The site on this SRPBCC family protein from Hypocreomycetidae poses a problem of mixed chemistry. It is mostly loop, with aliphatic side chains lying close to aspartates and backbone polar groups, so a binder has to cover hydrophobic surface without stranding charges or hydrogen-bonding partners. All structures and effects described here come from computation, with no experimental measurement.

Target sequence: MPATSKFVTRYASVVDVPVRNIWGLLASWGSERLWMPECTFSSLEGFGIGSIRELLFTNRPGITIRETLVAIDIENYTIRFKVDISVIQDALQYGNIKLTPVSETQTEVVWWGESDLDDETLKESLDKLYESFNIAIAEKLKA

Starting design, a 63-residue minibinder: MKREKMLKFAKKNKKLVKKKLKKTNSMEEAKELLEKIFIQVGIIPAGGEVDDDFYEEIKKIVN

Co-folded model of the target and the binder:
């Protein structure tokens, strides 16, 4: 019986950085050690759609996170990726990003997650994670 | 309390937890796996532990 993923949470905020700068950072698959909070290792296997970034974080010791780039669309500023976490590989998980320019210097950055896990704590933790990503993007790309 | 959230997660996700525990080869391996699962989903922080009695409670719930 095939599992289906469901919407978990959506986080959005406006970052005082032009859209193309944020896109350059987020689309640079495999460079996450440079900007993701708590990330101590990032690597890339392959190129383009189907490529897999591998990530390690200090606040999740002994857990390997592998994310496959499923779709990327520069015209609409969207990225979709499949999340495979070493200790829960059987769970279906996806992450999604959309950027929308608000002005020449400001961008709305939206994240949303999908999973077949059922838990309110997952919603809360993922929402906090996405918030931390937008903060980190702003800090990394600040003049 | 974290214990209540862990039990709720196990109850809601019995099939996944049971499947993962079946792949382990010892109580210690099973406890470590549960700890990592609960850390990953945000219920307990890094360094959080599942003791023997709580592991047995989770095992009853998912079987």
């Amino acid at each position: 019986m095939p599992a289906t993923s469901k919407f978990v949470t959506r986080y959005a905020s406006v970052v005082d950085v032009p859209v193309r700068n944020i896109w350059g950072l987020l689309a640079s698959w495999g460079s996450e050690r440079l900007w993701m909070p708590e990330c101590t290792f990032s690597s890339l296997e392959g190129f383009g759609i189907g490529s897999i970034r591998e990530l390690l974080f200090t606040n999740r010791p002994g857990i390997t996170i592998r994310e496959t780039l499923v779709a990327i669309d520069i015209e609409n500023y969207t990225i979709r990726f499949k999340v495979d976490i070493s200790v829960i590989q059987d769970a279906l998980q996806y992450g999604n990003i959309k950027l929308t320019p608000v002005s020449e210097t400001q961008t709305e950055v939206v994240w949303w997650g999908e999973s077949d896990l059922d838990d309110e704590t997952l919603k809360e933790s993922l929402d906090k994670l996405y918030e931390s990503f937008n903060i980190a993007i702003a800090e990394k790309l600040k003049a | 309390m974290k214990r209540e959230k862990m039990l709720k997660f196990a109850k809601k996700n019995k099939k996944l937890v049971k499947k993962k525990l079946k792949k382990t080869n010892s109580m210690e391996e099973a406890k470590e796996l549960l700890e990592k699962i609960f850390i990953q989903v945000g219920i307990i922080p890094a360094g959080g532990e599942v003791d023997d009695d709580f592991y047995e409670e989770i095992k009853k719930i998912v079987n």

The binder's first helix runs along the target's V87–A91 and D116–D119 loops. Its second helix and the following loop meet target R60–I63, I85–I88, and the helix bearing T121 and S125. Every edit is in the binder, and each variant is compared with the parent, the best design so far.

## Variant 1

With F9G and K19Q, the modelled interface deteriorates sharply. In the parent's first helix, F9 rests against target D119 and K19 forms a salt bridge with target D90. The variant has no reliable pose. Glycine removes the ring and favors helix poorly, while glutamine removes the charge; either could contribute.

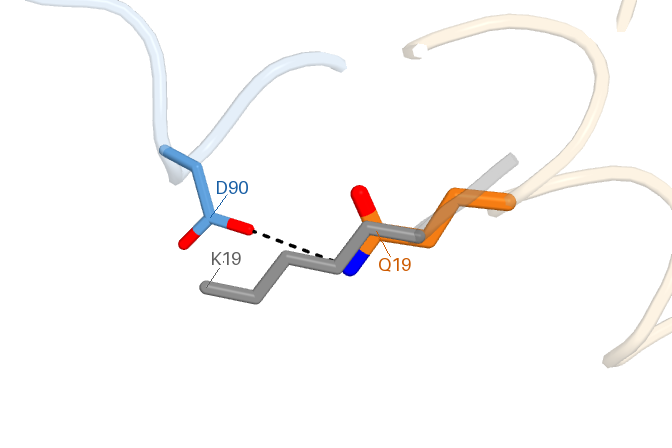
K19Q beside target D90, with the old side chain gray, the new one orange and target residues blue. The close-ups each come from a single predicted structure, whose polar contacts are dashed; some don't hold up in repeat predictions, and the text doesn't count them.

## Variant 2

G42L with A46L scores level with the parent. In the binder's loop, L42 packs against target T121 and makes a backbone hydrogen bond to S125, both only grazed by glycine, while L46 loosens alanine's contact with target P61. Binder K5 gains a salt bridge to target E124 but nears the like-charged K128, and binder K12, N13 and L16 lose contacts. Gains and losses appear to cancel.

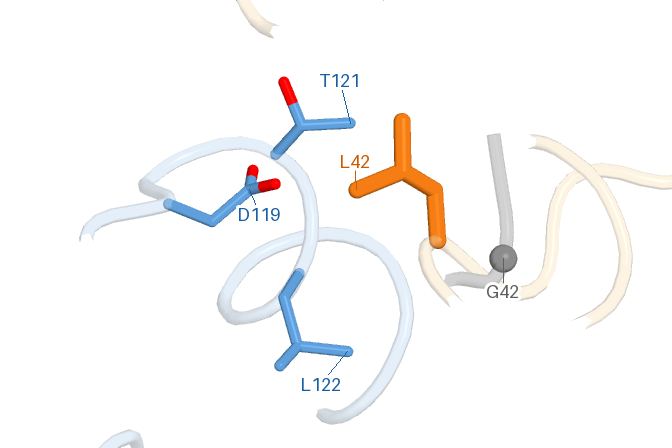
G42L near target D119, T121 and L122, with the old binder laid onto the new pose.

## Variant 3

Predicted affinity is essentially unchanged by K19Q and V41L. Q19 gives up the salt bridge to target D90. At the end of the second helix, L41 only brushes target T121, L122 and S125, losing valine's backbone hydrogen bond to S125. A new bridge from binder K5 to target E124 may compensate. Since K19Q is tolerated here, F9G becomes the likelier culprit in variant 1.

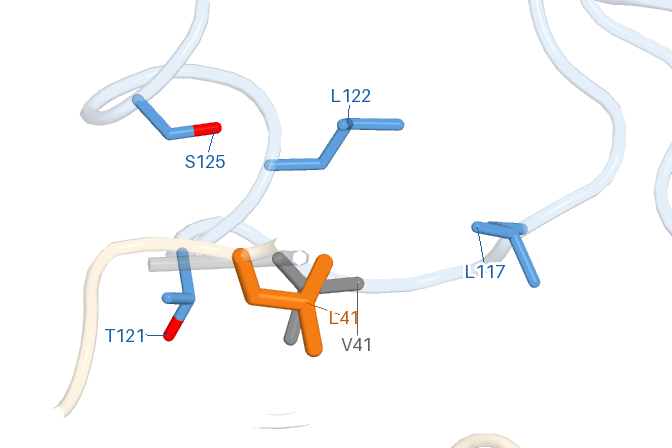
V41L with target L117, T121, L122 and S125.

## Variant 4

L33F and Q40T, both in the second helix, score below the parent. F33 touches target V87 as leucine does. The shorter T40 keeps target I85 but trades I63 for I88, and binder L16 leaves target A91. New polar contacts, from binder K20 to target D90 and binder K36 to the target G62 backbone, apparently do not repay the altered packing.

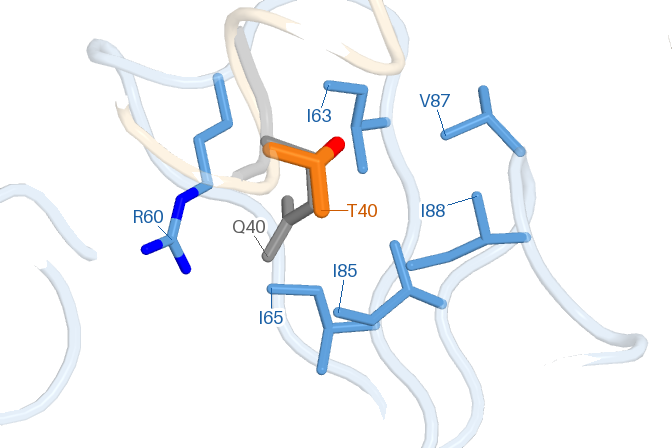
Q40T among target R60, I63, I65, I85, V87 and I88.

## Variant 5

K12L and K20D give a far lower predicted affinity. The parent's lysines lie against target D118 and V87, respectively, and the variant cannot be placed with confidence. Removing positive charge and adding a carboxylate near target D90 plausibly suits this acidic surface poorly.

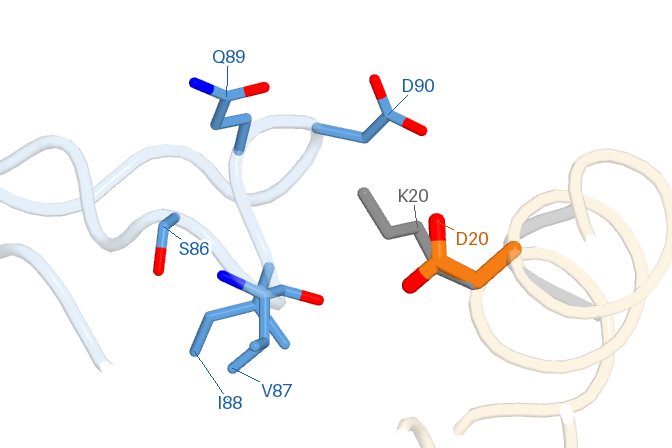
K20D by target S86 to D90, with the variant laid onto the parent's pose.

## Variant 6

The pair N13K and A46Y scores far below the parent. N13 normally hydrogen-bonds to the backbone of target D118, and A46 sits against target P61. No dependable pose remains, but lysine may overshoot the backbone, and tyrosine may crowd the proline.

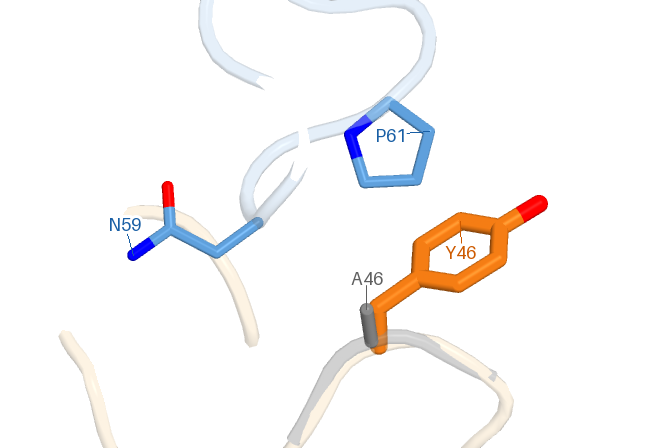
A46Y near target N59 and P61, with the variant laid onto the parent's pose.

## Variant 7

Under L33V and A46G, the modelled interface deteriorates severely. Both edits shorten side chains that provide hydrophobic contact, L33 with target V87 and A46 with target P61. The new pose is uncertain; reduced packing and valine's weaker helix preference are possible causes.

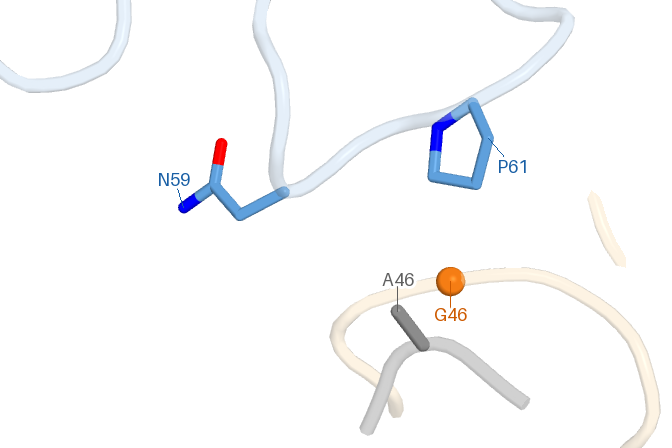
A46G beside target N59 and P61.

## Variant 8

K12D and K19N leave predicted affinity about where it is. D12 still lies against target D118, despite the like charge of nearby D119, while N19 loses the salt bridge and scarcely reaches target D90. Neither lysine seems essential, although the contacts do not explain why these changes cost so little.

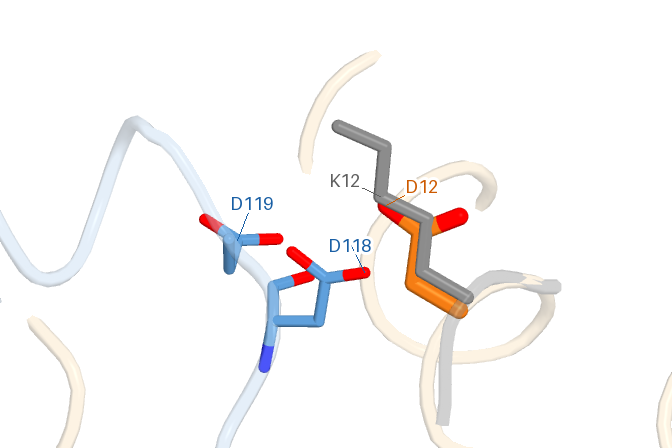
K12D beside target D118 and D119.

## Variant 9

V41D together with G42T lowers predicted affinity greatly. In the parent, V41 bonds through its backbone to target S125 and G42 skims T121 and S125. The variant's placement is unreliable. Position 41 accepts leucine in variant 3, so a charge near the target's leucines may be the trouble, though the branched threonine could also strain the turn.

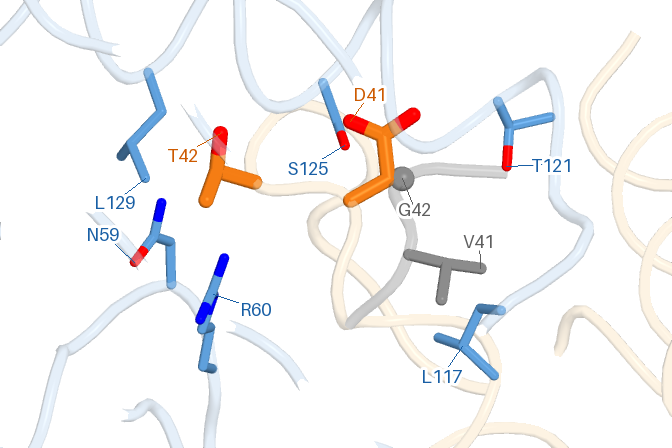
V41D and G42T with target N59, R60, L117, T121, S125 and L129.

## Variant 10

L16Q and Q40K score well below the parent, by a large margin. L16 ordinarily covers target A91, and Q40 lies against target I63 and I85. Without a trustworthy pose, the inference is that these nonpolar patches disfavor a polar residue at 16, a charge at 40, or both.

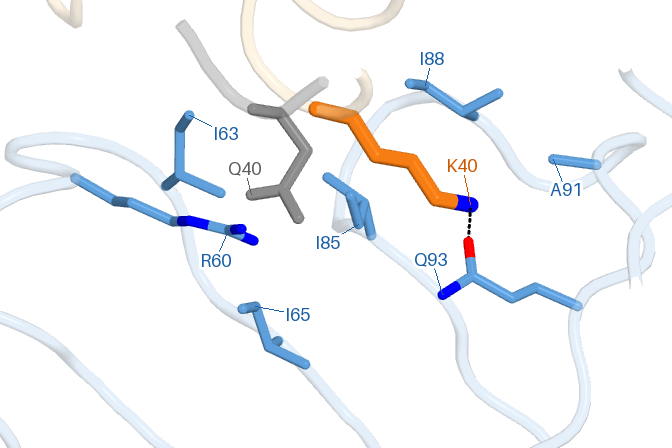
Q40K among target R60, I63, I65, I85, I88, A91 and Q93.

## Variant 11

Predicted affinity is lower with N13Y and A46P. Tyrosine replaces the amide that bonds to the target D118 backbone, and proline constrains the binder loop facing target P61. The model settles on no clear pose, so the two effects cannot be separated.

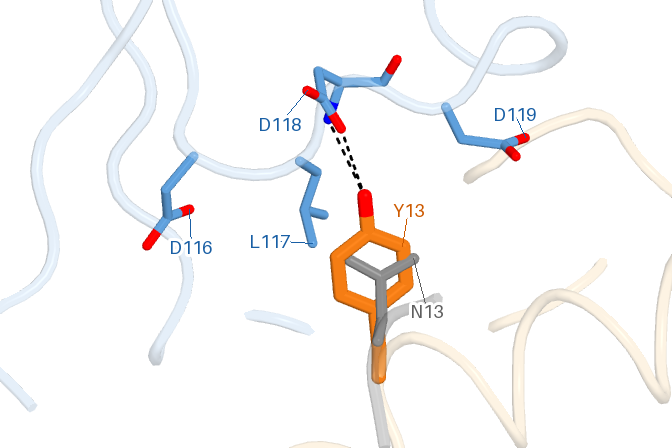
N13Y beside target D116 to D119.

## Variant 12

F9E and L33Y make the modelled interface deteriorate drastically. Glutamate puts a negative charge where the ring meets target D119, and tyrosine brings bulk and a hydroxyl to the contact with target V87. Repulsion or poor packing could be responsible, but the pose is too uncertain to tell.

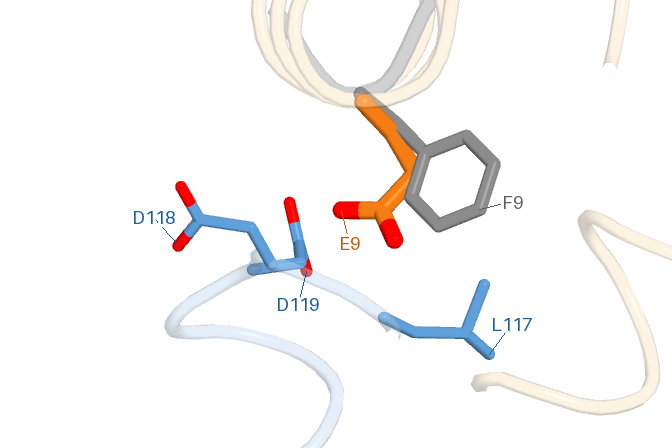
F9E near target L117, D118 and D119, with the variant laid onto the parent's pose.

## Variant 13

Combining N13Y with G42H scores far below the parent. Histidine adds a ring where glycine passes target T121 and S125, and no convincing pose emerges. As in variants 6 and 11, replacing N13 accompanies a decline, suggesting that its bond to the target D118 backbone matters.

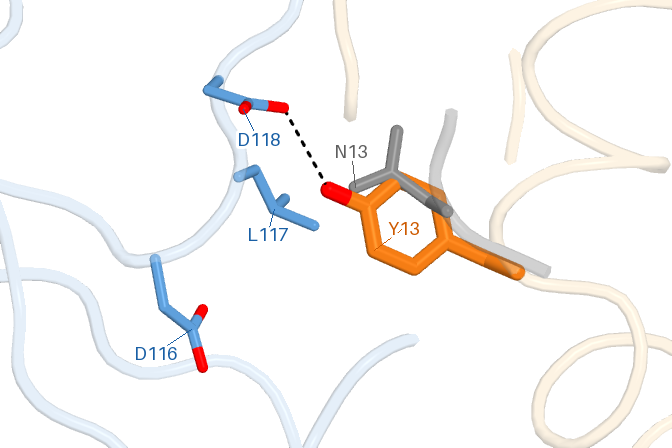
N13Y with target D116, L117 and D118.

## Variant 14

With L16I and K20R, the modelled interface improves. I16 keeps the hydrophobic contact with target A91. Where lysine simply rests on target V87, R20 hydrogen-bonds to the backbone of S86 and V87, and binder N13 now also packs against target D118. Guanidinium is well suited to exposed loop carbonyls, which may explain the gain, although neither edit is tested alone. Both are carried forward in the new parent.

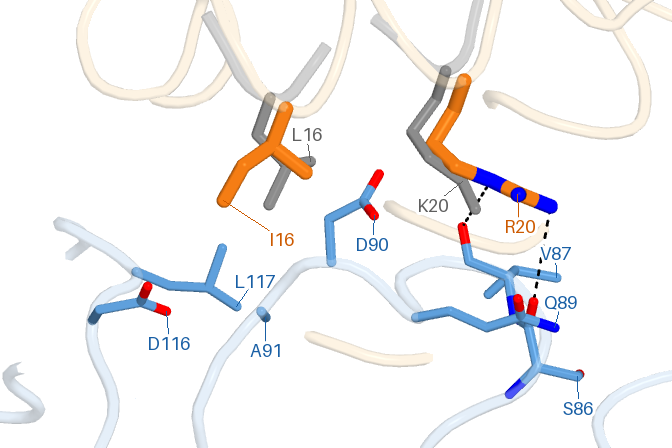
K20R and L16I with target S86, V87, Q89, D90, A91, D116 and L117.

## Variant 15

I16E and I37T bring predicted affinity far lower. The parent's isoleucines cover target A91 from position 16 and target V87 and I88 from position 37. The variant lacks a credible pose, probably because polar replacements serve these hydrophobic contacts poorly.

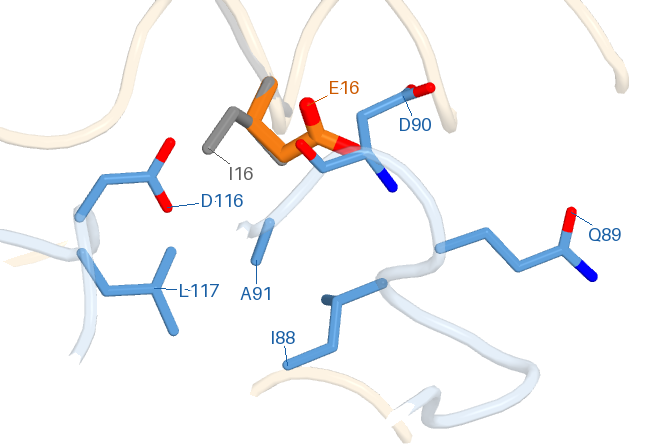
I16E near target I88 to A91, D116 and L117, with the variant laid onto the parent's pose.

## Variant 16

The edits F9H and K12Q score far below the parent. F9 spans target L117 and D119 in this parent, and K12 touches D118; the variant's pose is unresolved. Because position 12 tolerates aspartate in variant 8, losing phenylalanine's nonpolar ring is the more likely cause.

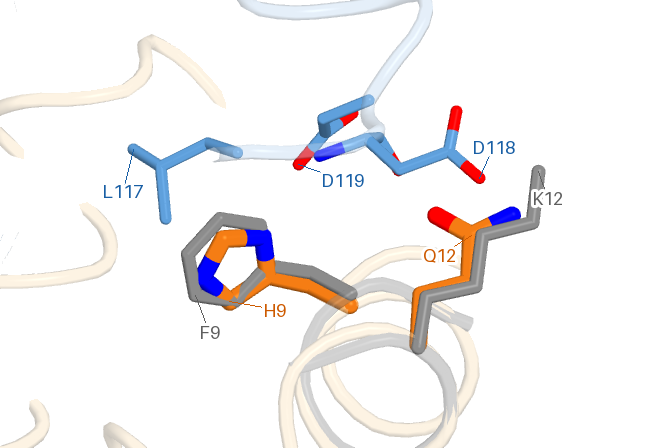
F9H and K12Q beside target L117, D118 and D119.

## Variant 17

R20N and I61V give a far higher predicted affinity. N20 exchanges arginine's bonds to target S86 and V87 for packing against I88 and Q89 and a hydrogen bond to the Q89 backbone. Binder I16 reaches target L117, and binder K23 engages both Q89 and D90. The short amide may let the helix seat more closely. Binder position 61, in the third helix, has no steady target contact before or after, though an indirect effect remains possible. This variant becomes the parent, with both edits.

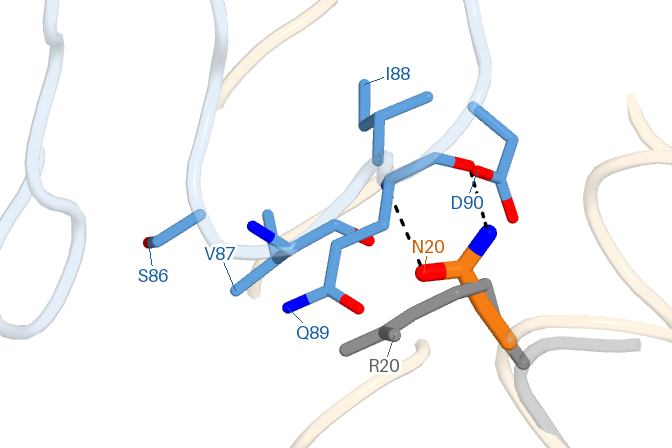
R20N beside target S86 to D90.

## Variant 18

I37W with I43L makes the modelled interface deteriorate steeply. W37 retains target V87 and I88 and adds a hydrogen bond to the V87 backbone, while L43 keeps target T121. However, binder N20 loses target I88. The indole may disturb the neighboring fit, but the contacts hardly explain so large a drop.

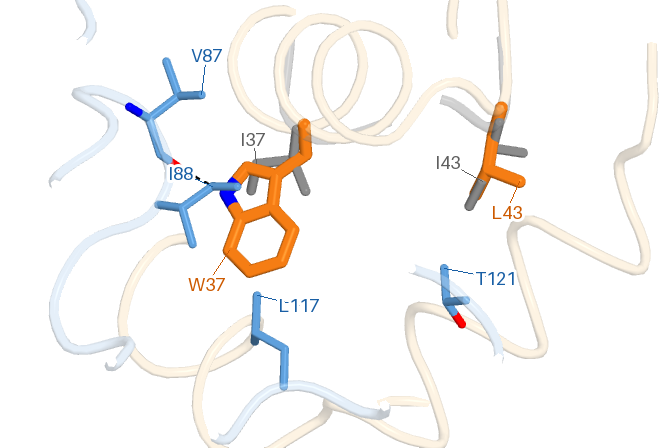
I37W and I43L with target V87, I88, L117 and T121.

## Variant 19

I16H and I39F score far below the parent. H16 extends beyond target A91 and L117 to I88 and hydrogen-bonds to D90 and D116, while F39 spreads from target R60 to N59 and I63. Binder N20 gains a bond to target D90 but loses its packing on Q89, and binder K19 and K23 lose their salt bridges to D90. The added contacts seem to displace a better arrangement.

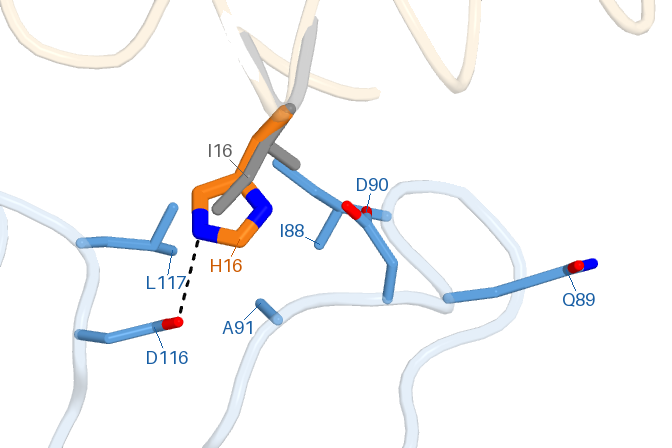
I16H among target I88 to A91, D116 and L117.

## What the target wants

The best design overall is variant 17, which carries L16I, K20N and I61V relative to the start. It scores far above the starting design and has a confidently predicted interface.

Final sequence: MKREKMLKFAKKNKKIVKKNLKKTNSMEEAKELLEKIFIQVGIIPAGGEVDDDFYEEIKKVVN

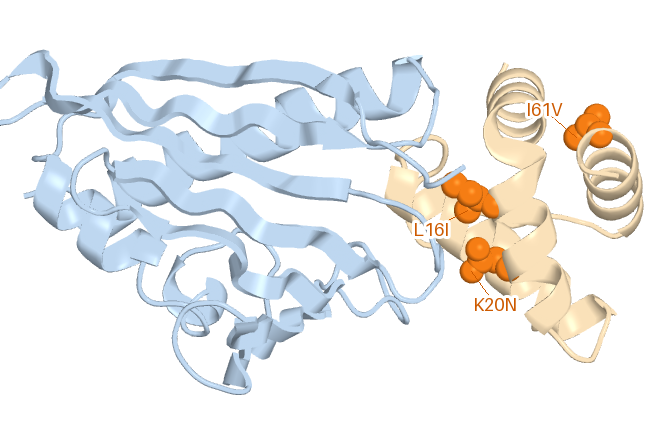
The final complex, with the target pale blue, the binder pale orange and side chains that differ from the start as orange spheres.

The predictions favor hydrophobic side chains along the binder's first two helices: phenylalanine at 9 against target L117 and D119, isoleucine at 16 against A91 and L117, and L33 and I37 over V87 and I88. They favor neutral amides at 13 and 20 to bond with the backbone of target D118 and Q89, and at 40 to lie along I63, I85 and I88. Binder K23 pairs with target D90 in the best design, and a small A46 meets target P61. The lysines at 12 and 19 appear more negotiable.

Since every variant changes two positions, these assignments are inferences. On that basis, the predictions argue against replacing F9, putting polar groups at 16 or 37, placing acids at 20 or 41, and adding bulky rings merely to make more contacts.